# Designing a minibinder against L-rhamnose mutarotase

The target is L-rhamnose mutarotase from Bacillales.

Target sequence: MSTTRTIGFKIAKLYPDQVKHYEQLHNEIPELNKKYMQEAGIISLRIFRDGVGLFMVVEADSMFEAPERFVDPVVEERWQQLTGACFSEMWVDANEIYAFTRRED

Starting binder: PIELYLELKDGSTLKVTVKTRPDYVLVELESPKGKKEYPFFYSSSEEEAREILEKIVKFIRENAEDPEEAELFVRALRNVIRIRALRG

Co-folded model of the target and the binder:
Amino acid sequence: MSTTRTIGFKIAKLYPDQVKHYEQLHNEIPELNKKYMQEAGIISLRIFRDGVGLFMVVEADSMFEAPERFVDPVVEERWQQLTGACFSEMWVDANEIYAFTRRED
Amino acid sequence: PIELYLELKDGSTLKVTVKTRPDYVLVELESPKGKKEYPFFYSSSEEEAREILEKIVKFIRENAEDPEEAELFVRALRNVIRIRALRG
Repeated sequence: MSTTRTIGFKIAKLYPDQVKHYEQLHNEIPELNKKYMQEAGIISLRIFRDGVGLFMVVEADSMFEAPERFVDPVVEERWQQLTGACFSEMWVDANEIYAFTRRED
Repeated sequence: PIELYLELKDGSTLKVTVKTRPDYVLVELESPKGKKEYPFFYSSSEEEAREILEKIVKFIRENAEDPEEAELFVRALRNVIRIRALRG
């Protein structure tokens, strides 16, 4: 098993009247939630919006050695409750149908 | 979905696929002998999720060709499950 980076792509949809609220929540994302992303080995997480459509791209180090501490479930549950109310369609995988990778010399 | 591969003692290859579904993260274990699925529901407690993970980890440790690669594989699987469970 070698060290690898993973790229994940997920899609979701918002209720139209929740678009501004959803974006405001991310302007105020708690520091503890950012810590949880680092502890999961996240290199970058980006969320894009077009209309009600959301597109999340996550790059992570799958071999990242995280501490064995558990995330405080109350903080994570509150975040998911707040943002979850905004979704008309929850996050699901999108299939990768093509990838180009430059050749390494 | 994210796929992980591990060589087993019987010479076969274990394919583990981690998928995101609306209410759970699905972990699929597939080999020539069969396929098993383990859902990690978002509504589950941490203890329930740990118990499911321990079953998967036990299977991996008991069947992997190389014990050192099994431990790296377990670390990768734990991380991938956490990554696929993130809901922004």

Every structure and binding outcome here is a computed prediction, not a measurement.

## 1. A76Q

Binder A76, in helix 2, has no contacts to read because the starting design cannot be reliably placed on the target. What does glutamine do here?

Result: The swap is expected to help, and this mutant becomes the running best. Q76 hydrogen-bonds to target S62 and rests against S62 and M63, probably anchoring the helix to that loop.

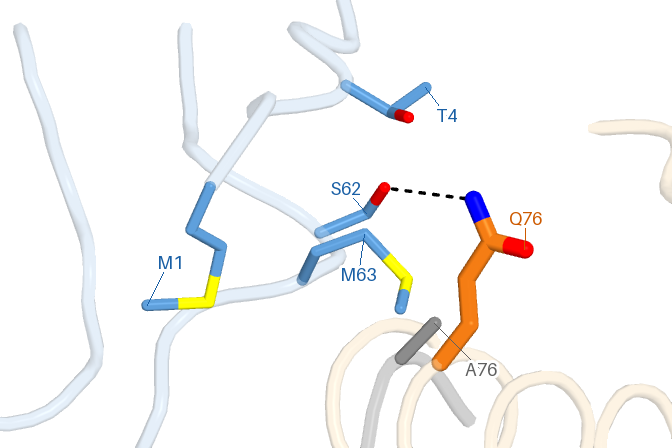
A76Q with the old side chain in gray, the new in orange, and target M1, T4, S62 and M63 in blue. These views use one predicted model apiece and draw its polar contacts as dashes; a bond that most other predictions lack is treated as absent in the text.

## 2. K19R

Binder K19, in strand 2, only grazes target D93. Does arginine make a difference?

Result: The score is essentially unchanged, so K19 stays. Arginine keeps the charge and the same marginal contact.

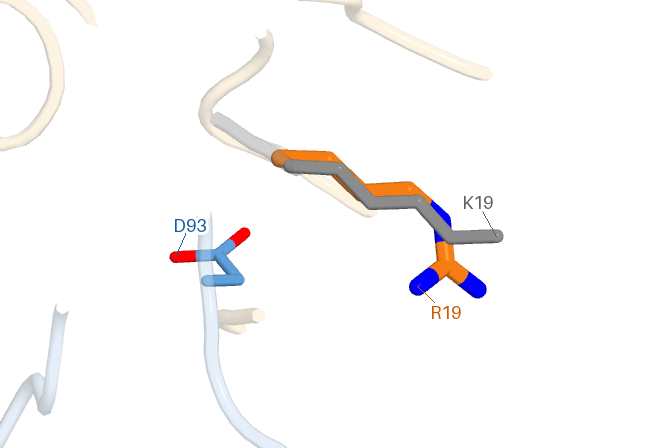
K19R beside target D93.

## 3. R84Q + G88V

Binder R84, in helix 2, forms a salt bridge with target D93 and meets K10 through packing and a backbone hydrogen bond. The binder's last residue, G88, hydrogen-bonds through its backbone to target Y22 and H26. What if both change?

Result: This mutant is expected to be a far stronger binder and becomes the running best. Q84 keeps the backbone bond and hydrogen-bonds to target D93. V88 nestles against target H26, L45, I47 and M56, its backbone bonding to Y22 and W91. Filling this mostly hydrophobic pocket plausibly contributes, though this mutant alone cannot separate the swaps.

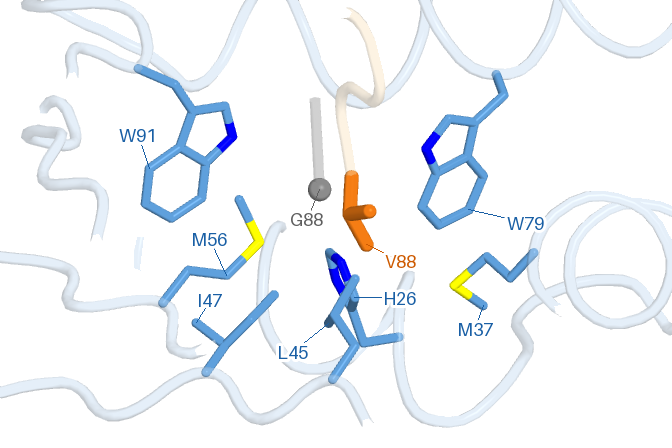
G88V among target H26, L45, I47, M56 and W91.

## 4. R21F

Binder R21, in strand 2, brushes target W91 and V92. How does an aromatic ring fare there?

Result: No real change is predicted, and R21 stays. Phenylalanine hardly reaches those residues either.

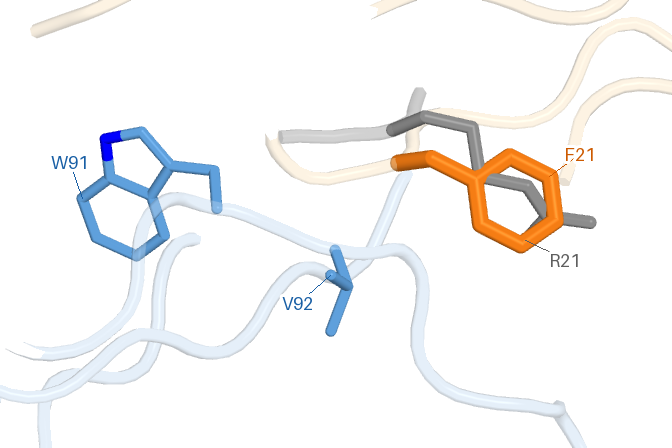
R21F near target W91 and V92.

## 5. I83L

Binder I83, in helix 2, lies against target I42 and A60. Does moving its side-chain branch matter?

Result: The two designs are about level by the score, so I83 remains. Leucine keeps both contacts and adds a backbone bond to target K10, perhaps offset by binder L86 losing target I42 and binder R87 losing its bond to target Q80.

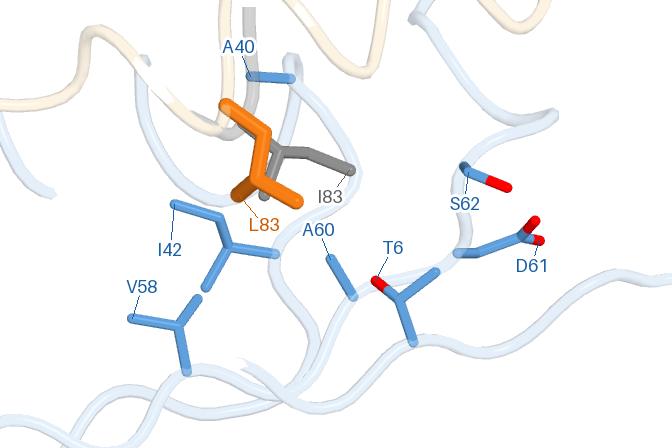
I83L with target A40, I42, A60 and S62.

## 6. Q76N

Binder Q76 hydrogen-bonds to target S62 and packs against S62 and M63. What happens with a shorter amide?

Result: The swap is expected to hurt, and Q76 stays. Asparagine retains the bond and the M63 contact but stops packing against S62, suggesting that reach matters. Among other shifts, binder T20 loses its hydrogen bond to target K10.

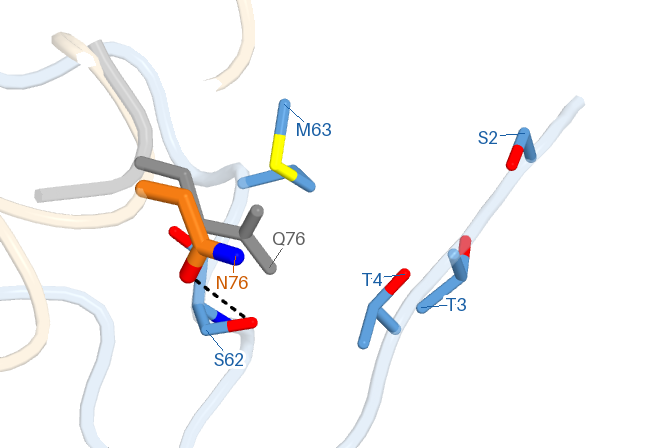
Q76N with target T3, S62 and M63.

## 7. T20N + L72Y

Binder T20, in strand 2, hydrogen-bonds to target K10, touches K10 and W91, and pairs backbones with D93. Binder L72, in helix 2, leans on target M63. How do two larger side chains fare?

Result: The mutant is inferior by the score and is dropped. Y72 still meets target M63, while N20 keeps the backbone pairing but loses the K10 hydrogen bond and W91 contact. Those losses may matter, but neither swap is tested alone.

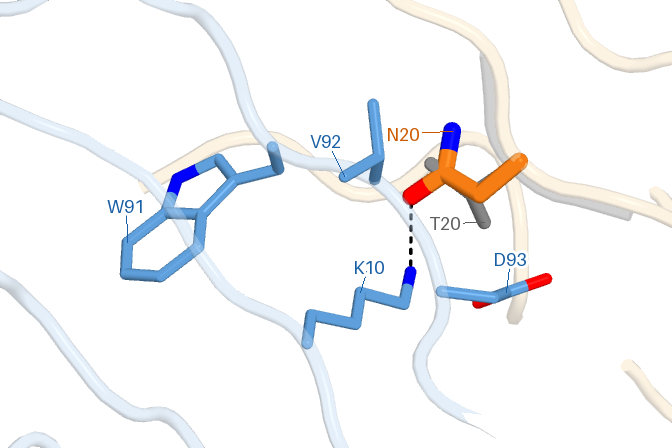
T20N with target K10, W91, V92 and D93.

## 8. N79D

Binder N79, in helix 2, touches target S62 and hydrogen-bonds to the backbone of S62 and F64. What does a similarly shaped acid do?

Result: Aspartate is predicted to destabilize the complex, so N79 stays. The bond to target F64 survives, but the one to S62 goes, probably because aspartate lacks the amide's hydrogen-bond donor.

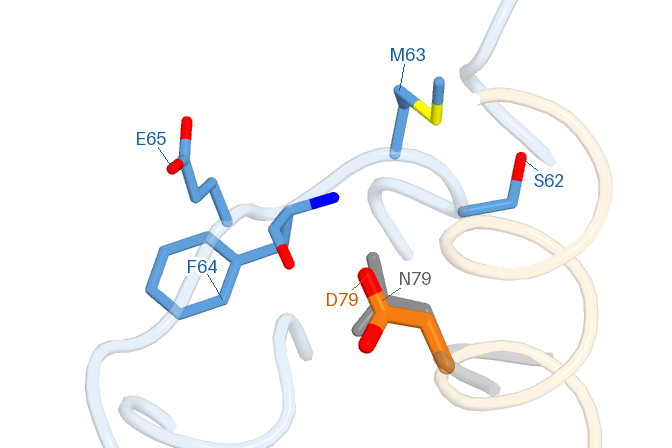
N79D with target S62, M63, F64 and E65.

## 9. R87P

Binder R87, in the terminal loop, rests on target Q80 and bonds to it through the backbone. What follows from a rigid proline?

Result: The swap is predicted to be neutral, and R87 is kept. Proline touches target E76, W79 and Q80 and makes a backbone bond to W79, while binder V88 loses target H26. These changes may cancel.

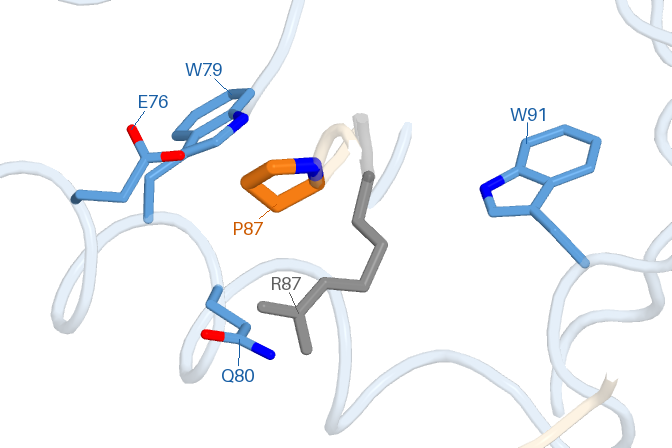
R87P with target E76, W79, Q80 and W91.

## 10. Q84D

Binder Q84 hydrogen-bonds to target D93 and, through its backbone, to K10. How does a negative charge fare between them?

Result: A far weaker binder is expected, so Q84 stays. Aspartate gains a salt bridge with target K10 but sits close to the negative D93 and no longer bonds to it. Repulsion likely outweighs the new attraction.

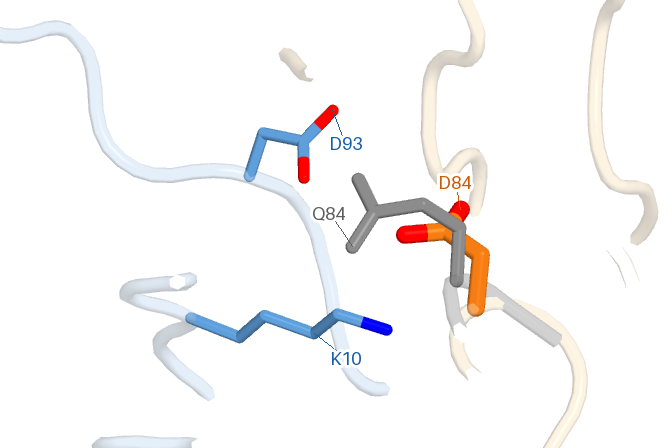
Q84D with target K10 and D93.

## 11. E46K

Binder E46, in helix 1, makes no consistent contact with the target. Does reversing its charge matter?

Result: The mutant is superior by the score and becomes the running best. K46 has no lasting target contact either, so contacts do not explain the gain.

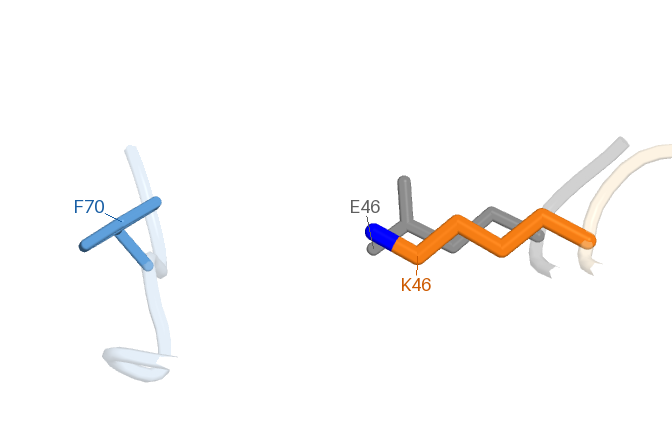
E46K with target F70.

## 12. T20K + R21A

Binder T20 bonds to target K10 and D93 and touches W91, while binder R21 skims target W91, V92 and D93. What if the positive charge moves one position along the strand?

Result: The pair is expected to hurt greatly and is discarded. K20 keeps the packing and backbone bonds but loses the hydrogen bond to target K10, and A21 remains peripheral. Lysine probably partners another lysine poorly, although R21A may share the blame.

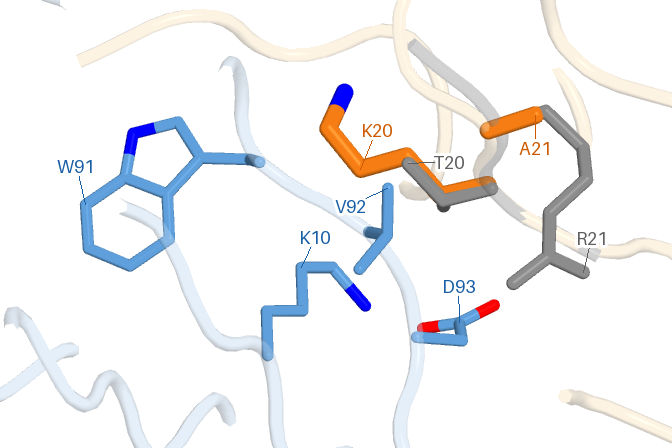
T20K + R21A with target K10, W91, V92 and D93.

## 13. V88L

Binder V88 sits against target L45, I47 and M56, with backbone bonds to Y22 and W91. How does the pocket take an extra carbon?

Result: Leucine is predicted to destabilize the complex, and V88 stays. It keeps the bonds and reaches target M37 and W79 but loses M56, suggesting that fit counts for more than bulk.

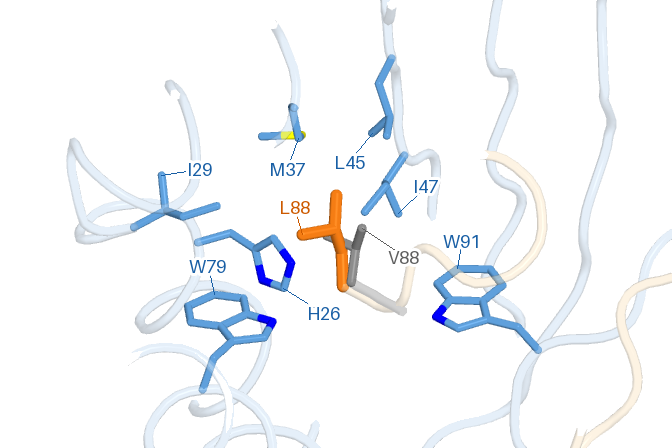
V88L among target M37, L45, I47, W79 and W91.

## 14. I83L

In the running best, now carrying E46K, binder I83 touches target I42, A60 and S62. What does leucine do in this setting?

Result: This time it is inferior by the score, so I83 stays. Of those contacts, leucine keeps only A60. Given the earlier tie, its fit seems to depend on context.

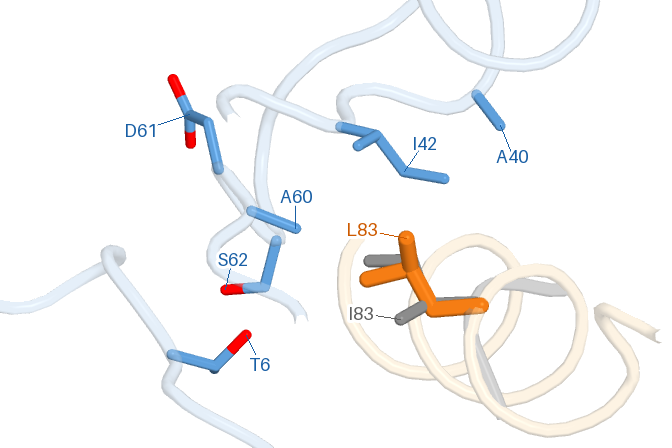
I83L with target I42, A60, D61 and S62.

## 15. I2T + I83N

Binder I2, in strand 1, rests on target T6, and binder I83 on target I42, A60 and S62. What if both become polar?

Result: The mutant is expected to be a much weaker binder and is set aside. Both new side chains make only glancing contacts, and binder Q84 loses its bond to target D93. Lost hydrophobic packing is the likely cause, with each swap's share unknown.

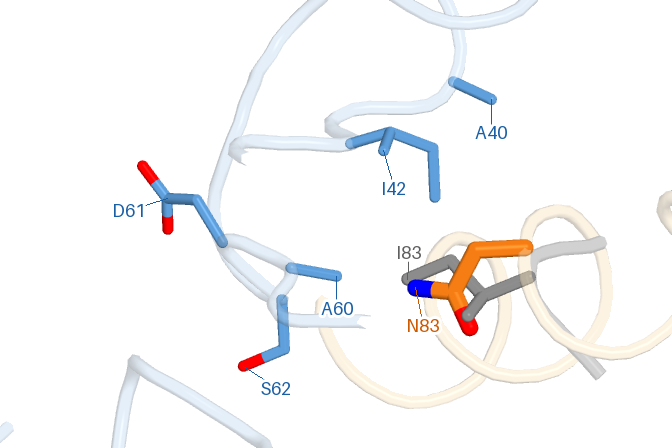
I83N with target A40, I42, A60 and S62.

## 16. V88G

Binder V88 occupies the pocket lined by target L45, I47 and M56. What happens if glycine returns while binder Q84 remains?

Result: The reversal is expected to hurt, so V88 is retained. Glycine keeps the backbone bond to target Y22 but loses the W91 bond and the pocket packing. This single swap supports a role for valine in the gain from R84Q + G88V.

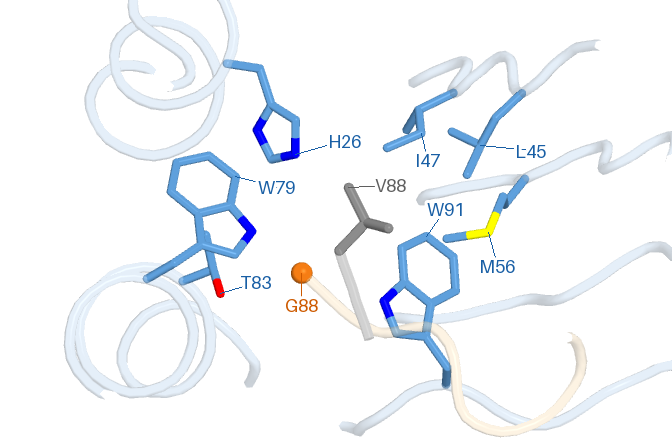
V88G among target L45, I47, M56 and W91.

## What this target wants from a binder

The best design overall carries E46K + A76Q + R84Q + G88V. It is far superior to the start by the score, and its interface is confidently predicted.

Final binder: PIELYLELKDGSTLKVTVKTRPDYVLVELESPKGKKEYPFFYSSSKEEAREILEKIVKFIRENAEDPEEAELFVRQLRNVIRIQALRV

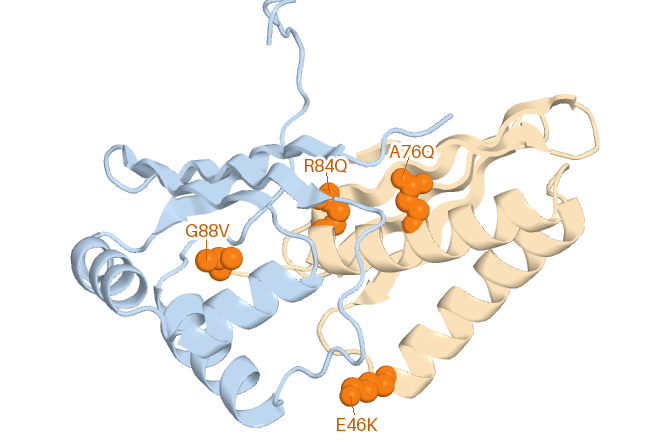
The final complex, with the target in pale blue, the binder in pale orange, and side chains that differ from the start as orange spheres.

The predictions favor two hydrophobic anchors on the binder. At position 88, valine suits the pocket of target L45, I47 and M56 better than glycine or leucine. At position 83, isoleucine covers target I42 and A60, with leucine at best its equal.

Around these anchors, the predictions favor neutral hydrogen-bonding side chains: binder Q76 and N79 for the target loop around S62, and binder Q84 and T20 for target K10 and D93. The case for T20 rests on paired swaps, and binder K46 is favored without an evident contact.

The changes to avoid, by these predictions, are aspartate at binder position 79 or 84, a shorter amide at 76, and polar replacements at 2 and 83 together.